The target was a cyclophilin-like fold protein from Microbacteriaceae, possibly a single domain of a larger protein, and the binder was a 113-residue nanobody. All structures and outcomes were computational predictions, with binding effects scored in silico rather than measured.

Target sequence: MPDSNGTPITLTIDDQVITATLHDNPAANALAQQLPLTLTFDDFNSVEKIATLASPPSMDGMPTGADPEIGDIGLWAPGGNLVLYYGDVGYWNGIARLGTFDDVAAIKALSGPFTVTITTQ

Starting nanobody sequence: DVQLVESGGGLVQPGGSLRLSCAASESITDTSIMAWYRQGPGEQRELVAVIGLLDMTAYADSVKGRFTISRDNAKNMVYLLMSNLRPEDTAVYYCNRFFNGPWGQGTQVTVSS

In silico complex, binder last:
């Protein structure tokens, strides 16, 4: 079911379009105000794809950390990173859960660095 | 690329303490994201501690409350203070940039009675 309180977004990767939703929380809302963004992601630890944000949202108003789920979009505050989780990571302080993305398998299957254009729907 | 040299490992009893040091060949600044990793026998390398933007720190659950990462940017040094050490902390410890960098030789920590 779509989240009526979330912000629908699109992840465009070359010839693929992946739908996603940002949550209604302070960090996710701050990210949404920066869209559209074009970011280069690469693999980290075979559990996630990460990109570096030029202006990472603050953790103000967010829990100290989170245990993200597969299919989550996250912020990693110490690194200033936007994260697409496709594996089990565990709890870390400094993770903010920002939203979810569809088609986890498509993201997991990408090798090497790839560029994502993130737009509101 | 930044060269990073780890030191300060050794043999220690359970409950003991060690301070690991990491000397960087290039300047460490407030925007540098630095980390300690470890690799135990037969294990994959795992992230242990991070110090990053605004000196925010983060730790693996297995070391929270026992390990402290810090840095001295004027000396190009990163540190890992390890206390209340356990046998499962036995590993080669590596300092690196948080994301993608060549690995040094590391420093061996062995915790045994």
């Amino acid at each position: 079911m779509p989240d009526s309180n979330g912000t629908p977004i699109t992840l465009t990767i070359d010839d693929q379009v992946i739908t996603a939703t940002l949550h209604d929380n302070p960090a996710a809302n701050a990210l949404a105000q920066q869209l559209p963004l074009t970011l280069t992601f690469d693999d980290f630890n075979s559990v996630e794809k990460i990109a570096t944000l030029a202006s990472p949202p603050s953790m103000d108003g967010m829990p100290t950390g989170a245990d993200p789920e597969i299919g989550d979009i996250g912020l990693w505050a110490p690194g200033g990173n936007l994260v697409l989780y496709y594996g089990d990571v565990g709890y870390w302080n400094g993770i903010a859960r920002l939203g979810t993305f569809d088609d986890v398998a498509a993201i997991k299957a990408l090798s090497g660095p790839f560029t994502v254009t993130i737009t509101t729907q | 690329d930044v060269q990073l040299v780890e030191s300060g490992g050794g043999l220690v009893q359970p409950g003991g303490s060690l301070r690991l040091s990491c000397a960087a060949s290039e300047s460490i600044t407030d925007t540098s994201i630095m980390a300690w990793y470890r690799q135990g026998p037969g294990e994959q390398r795992e992230l242990v501690a991070v110090i990053g933007l605004l000196d925010m720190t983060a730790y693996a659950d297995s070391v929270k409350g026992r390990f402290t990462i810090s840095r001295d940017n004027a000396k190009n040094m990163v540190y890992l203070l390890m206390s209340n050490l356990r046998p499962e902390d036995t590993a080669v410890y590596y300092c690196n940039r948080f994301f993608n960098g060549p690995w040094g030789q590391g420093t061996q920590v062995t915790v045994s009675s």

The site on the target comprised strand residues Asp42, Asp43, Phe44, Ile50, Trp76, Gly80 and Asn81, the helical stretch Ala77 to Gly79, and loop residues Asn45, Pro56 and Tyr91 to Asn93. Both chains were numbered sequentially, without an antibody numbering scheme. Each variant was built from, and compared with, the best design so far, termed the reference.

The change L53I altered a CDR2 leucine that lay against target Pro78 and shared a backbone hydrogen bond with it. The variant scored far below the reference. No reliable complex was obtained, perhaps because branching at the β-carbon crowded the hydrogen-bonded backbone.

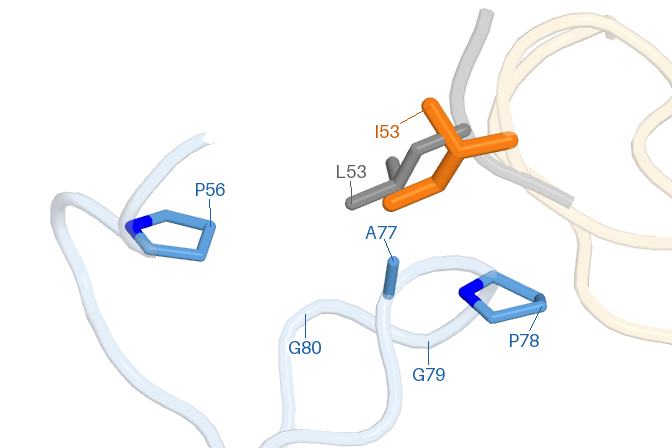
L53I near target Pro56 and Ala77 to Gly80, with the old side chain in gray, the new in orange and target residues in blue. Throughout, dashed lines are the polar contacts of just the one model drawn; the description keeps to bonds found in a majority of the models.

In CDR3, F98L replaced a ring that contacted target Phe44, Ile50 and Trp76. It was predicted to be neutral. Leu98 kept Phe44 and Trp76 but not Ile50. Meanwhile, binder Phe99 exchanged target Asp42 for Trp76 and Asn81, and binder Leu53 reached target Gly79, adjustments that may have compensated for the smaller side chain.

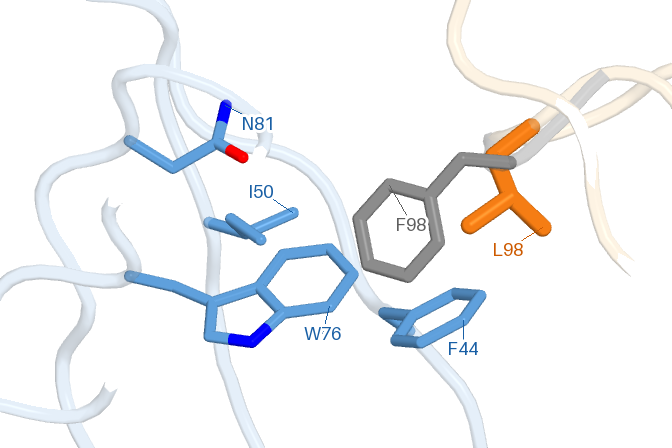
F98L with target Phe44, Ile50, Trp76 and Asn81.

Ala58 of CDR2, which sat against target Trp76 and Trp92, became tyrosine in A58Y. This was predicted to be severely damaging. The model could not place the binder with confidence, suggesting that the tryptophans left too little room for another ring.

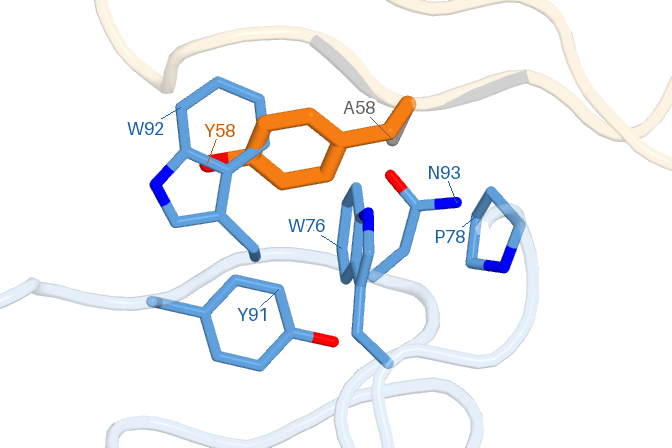
A58Y laid onto the earlier design's pose, with target Trp76, Pro78 and Tyr91 to Asn93.

G52L and Y59M were combined in CDR2, where Gly52 grazed target Pro78 and Tyr59 lightly touched target Trp92 and Asn93. The pair was far inferior by the score. It yielded no dependable structure, and this variant alone could not show which change was responsible.

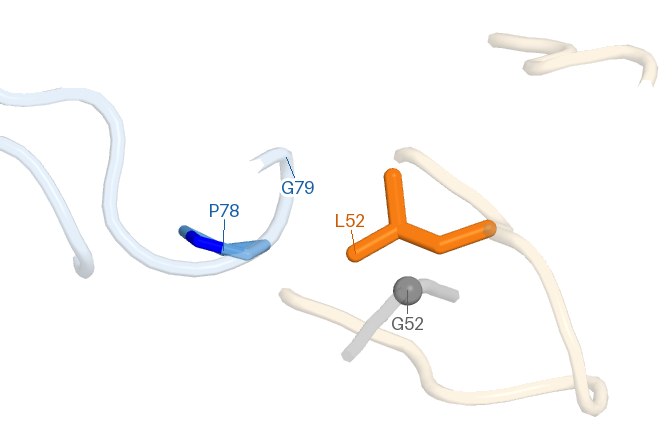
G52L beside target Pro78 and Gly79.

M56N exchanged a CDR2 methionine that rested on target Ala77 and Pro78. The predicted effect was strongly deleterious. The binding mode became uncertain, plausibly because a short, polar amide could not cover this nonpolar surface as methionine had.

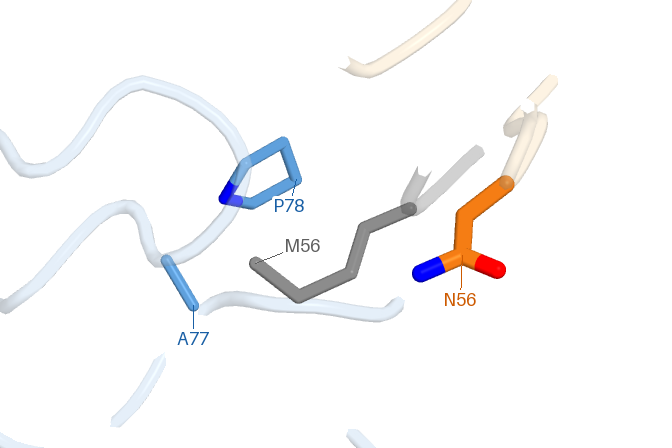
M56N next to target Ala77 and Pro78.

F98V and F99Y altered adjacent CDR3 rings. Both had contacted target Phe44 and Ile50, with Phe98 also meeting Trp76 and Phe99 meeting Asp42. The variant fell far below the reference in score, and no credible complex emerged. Lost hydrophobic bulk at position 98, the added hydroxyl at 99, or both could have been the cause.

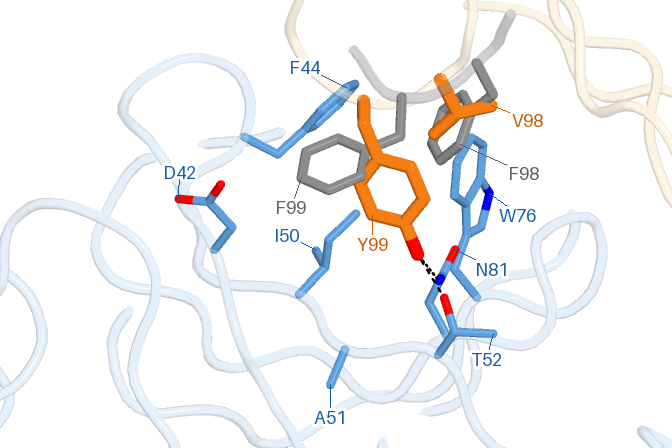
F98V and F99Y among target Asp42, Phe44, Ile50, Ala51, Thr52, Trp76 and Asn81.

Y59F removed the hydroxyl from the CDR2 tyrosine that brushed target Trp92 and Asn93. The change was predicted to be tolerated, scoring about level with the reference. Phe59 made the same faint contacts, so the hydroxyl appeared to contribute little.

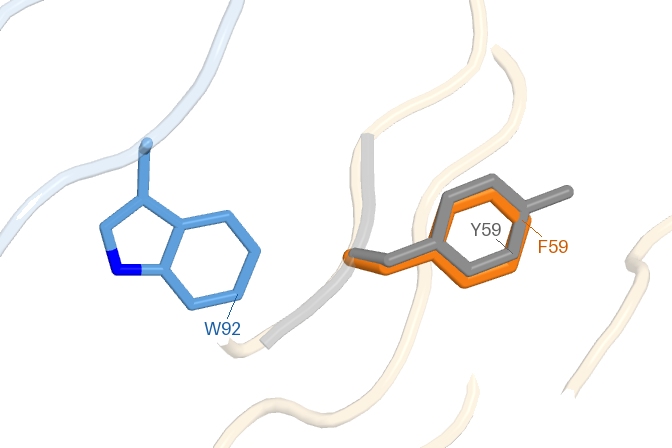
Y59F near target Trp92.

F98Y added a hydroxyl to the CDR3 ring lying against target Phe44, Ile50 and Trp76. This variant scored below the reference. Tyr98 lost Ile50, and binder Phe99 lost target Asp42. Since the neutral F98L had also given up these contacts, the likelier explanations were the cost of a polar group in hydrophobic surroundings or the lack of compensating contacts.

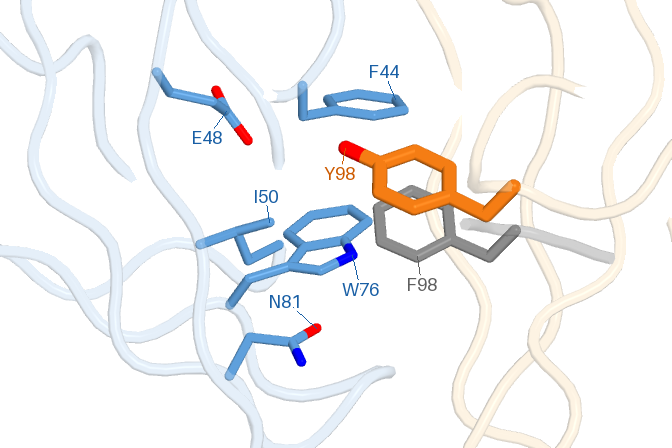
F98Y with target Phe44, Glu48, Ile50, Trp76 and Asn81.

In CDR1, I33V shortened a side chain that abutted target Gly79. It was predicted to be advantageous, and the variant became the reference. Val33 retained the same contact, which left the gain unexplained, although a smaller group may have fitted more easily against the target backbone.

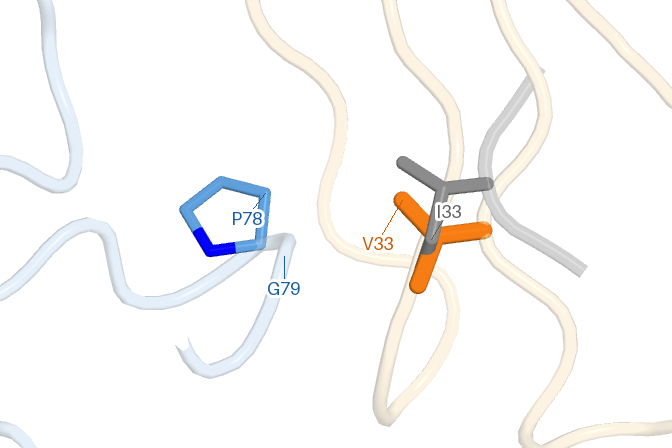
I33V beside target Pro78 and Gly79.

On this Val33 background, V50L lengthened a CDR2 residue in contact with target Trp76. The result was markedly inferior by the score. No trustworthy arrangement of the chains was found, suggesting that, as at position 58, space beside the tryptophan was limited.

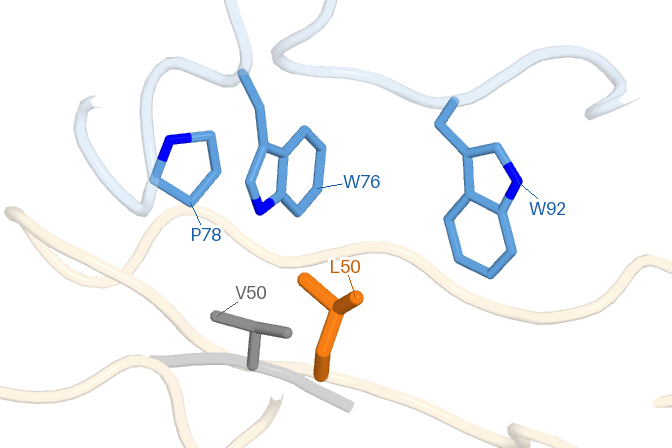
V50L with target Trp76, Pro78 and Trp92.

G52L was next made alone, at the CDR2 glycine that grazed target Pro78. It was predicted to be highly deleterious and gave no reliable complex. Leucine here could therefore have accounted for the earlier result with Y59M, although the effect of that methionine remained unknown.

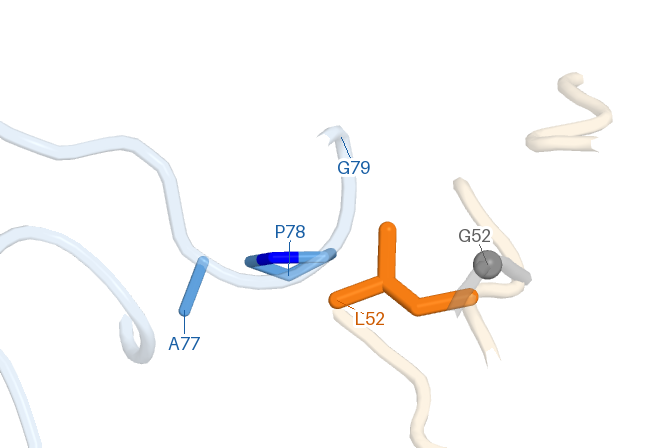
G52L laid onto the earlier design's pose, with target Ala77, Pro78 and Gly79.

F98Y was repeated in the Val33 reference, where binder Phe98 still met target Phe44, Ile50 and Trp76. This time it scored far below the reference. Tyr98 again lost Ile50 but formed a hydrogen bond to Trp76, which apparently did not repay the cost of placing a hydroxyl in this patch.

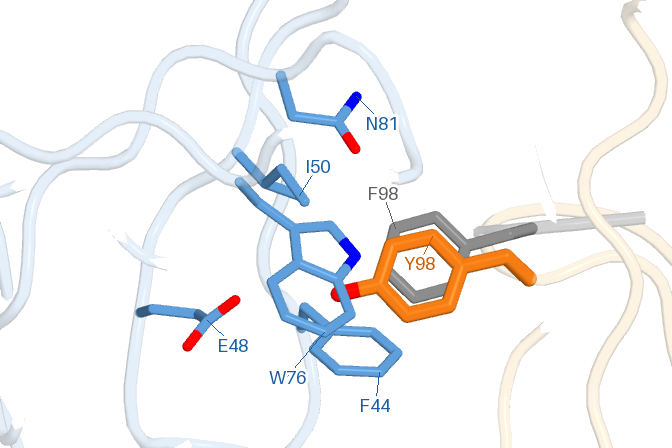
F98Y in the Val33 background, with target Phe44, Glu48, Ile50, Trp76 and Asn81.

G52N introduced a small polar side chain at the binder glycine bordering target Pro78. The prediction was of severe damage, with the binder's position left uncertain. Because asparagine fared like leucine, the difficulty seemed to lie in adding a side chain, whatever its polarity.

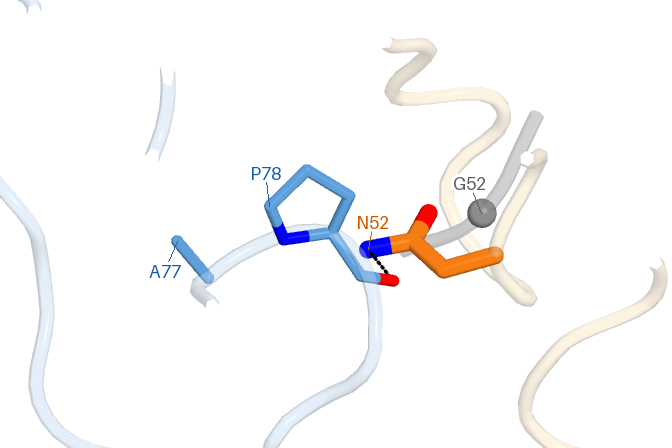
G52N beside target Ala77 and Pro78.

G52K and F99E placed charges at the glycine near target Pro78 and at the CDR3 ring, which now contacted target Phe44 and Ile50. Together they scored far below the reference, without a dependable structure. Lysine may have crowded position 52, and glutamate would be a poor match for a nonpolar surface near target Asp42, but the effects were not separable.

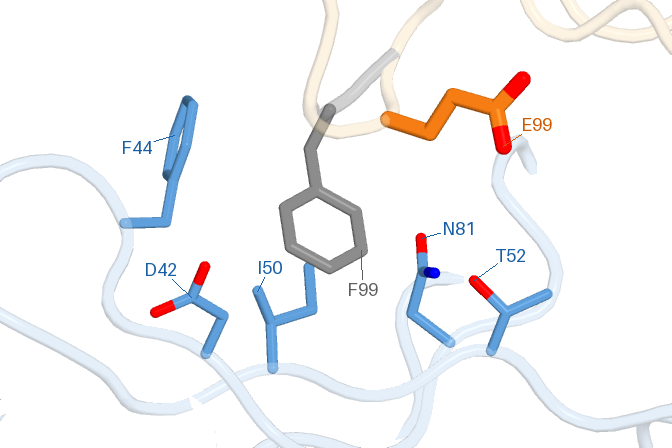
F99E laid onto the earlier design's pose, with target Asp42, Phe44, Ile50, Thr52 and Asn81.

L53F enlarged the CDR2 residue whose backbone was hydrogen-bonded to target Pro78. By the score, it was greatly inferior. Phe53 preserved that bond and reached target Pro56, Gly79 and Gly80, but binder Phe98 lost target Ile50. The ring may have shifted the binder enough for its local gains to be outweighed elsewhere.

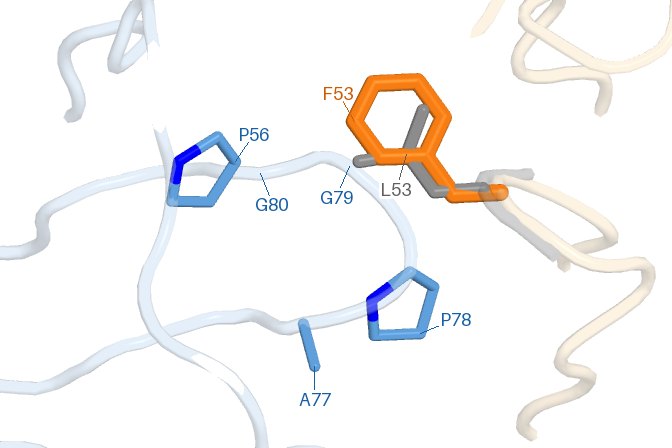
L53F with target Pro56 and Ala77 to Gly80.

F99P and N100Y were combined in CDR3, where Phe99 lay on target Phe44 and Ile50 and Asn100 only skimmed target Asp42. The pair was predicted to be beneficial, and this variant became the reference. Pro99 kept both hydrophobic contacts, while Tyr100 lay against target Asp42, Asp43 and Ile50 and hydrogen-bonded to the backbone of both aspartates. Proline may have stiffened the loop as tyrosine extended the interface, but neither change was tested alone.

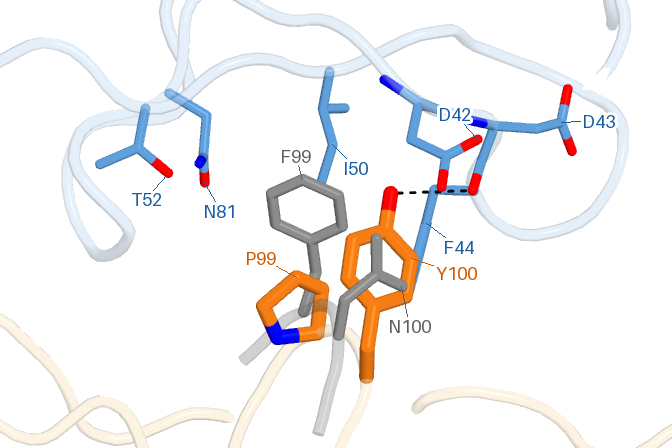
F99P and N100Y with target Asp42, Asp43, Phe44, Ile50, Thr52 and Asn81.

With Val33, Pro99 and Tyr100 in place, G52Y set a ring at the binder glycine adjoining target Pro78. It was predicted to be strongly damaging. Again no convincing complex formed, consistent with a position that lacked room for a side chain or needed glycine's backbone flexibility.

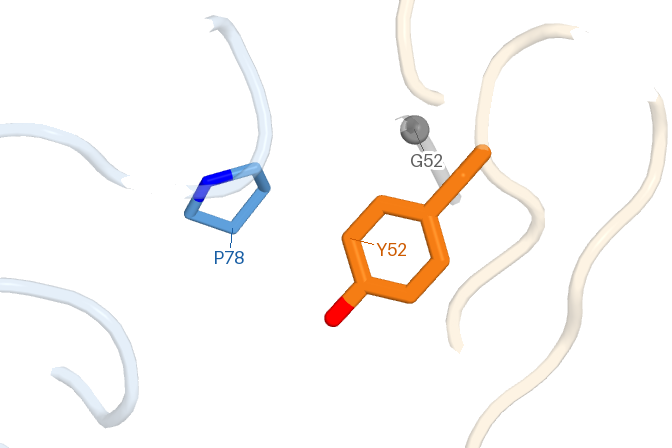
G52Y beside target Pro78.

P99N replaced the CDR3 proline that rested on target Phe44 and Ile50. The variant scored far below the reference. Asn99 maintained those contacts, yet binder Phe98 lost target Ile50, and binder Tyr100 lost both its packing and its hydrogen bond with target Asp42. Proline had probably helped to hold its neighbours in position, besides suiting the nonpolar surface better than an amide.

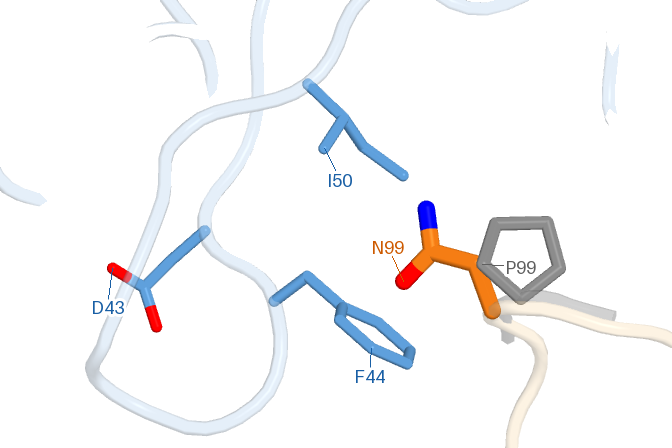
P99N with target Asp43, Phe44 and Ile50.

The best design overall carried I33V, F99P and N100Y. It scored far above the starting nanobody, and its interface was predicted with confidence.

Final nanobody sequence: DVQLVESGGGLVQPGGSLRLSCAASESITDTSVMAWYRQGPGEQRELVAVIGLLDMTAYADSVKGRFTISRDNAKNMVYLLMSNLRPEDTAVYYCNRFPYGPWGQGTQVTVSS

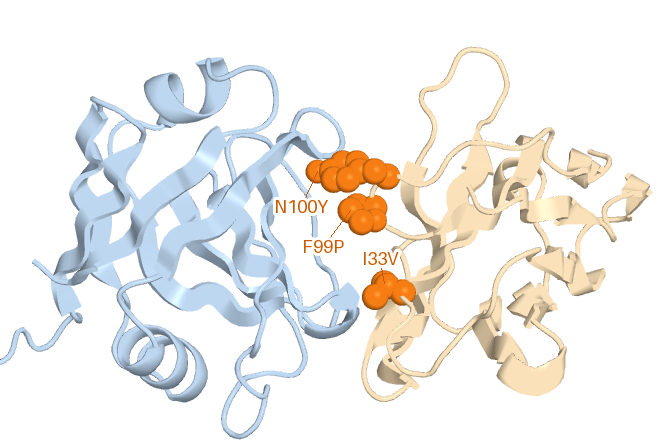
The final complex, with the target in pale blue, the binder in pale orange and side chains that differ from the start as orange spheres.

Taken together, the predictions favored a binder that covered the target's hydrophobic surface with closely sized side chains. Around target Trp76 and Trp92, they favored compact Val50 and Ala58, flanked by the untested framework residues Leu47 and Ala60 and by a backbone hydrogen bond from Thr57 to target Asn93. Along target Ala77 to Gly79, they favored valine at binder position 33, glycine at 52, leucine at 53 and methionine at 56. Peripheral position 59 accepted tyrosine or phenylalanine.

Over target Phe44 and Ile50, the predictions favored phenylalanine at binder position 98, with leucine tolerated in the starting background, followed by Pro99 and Tyr100 as a pair that reached the backbone of target Asp42 and Asp43. They argued against added bulk at 50 or 58, every side chain tried at 52, β-branching or a ring at 53, and polar groups at 56, 98 or 99, even where such changes offered a new contact or hydrogen bond.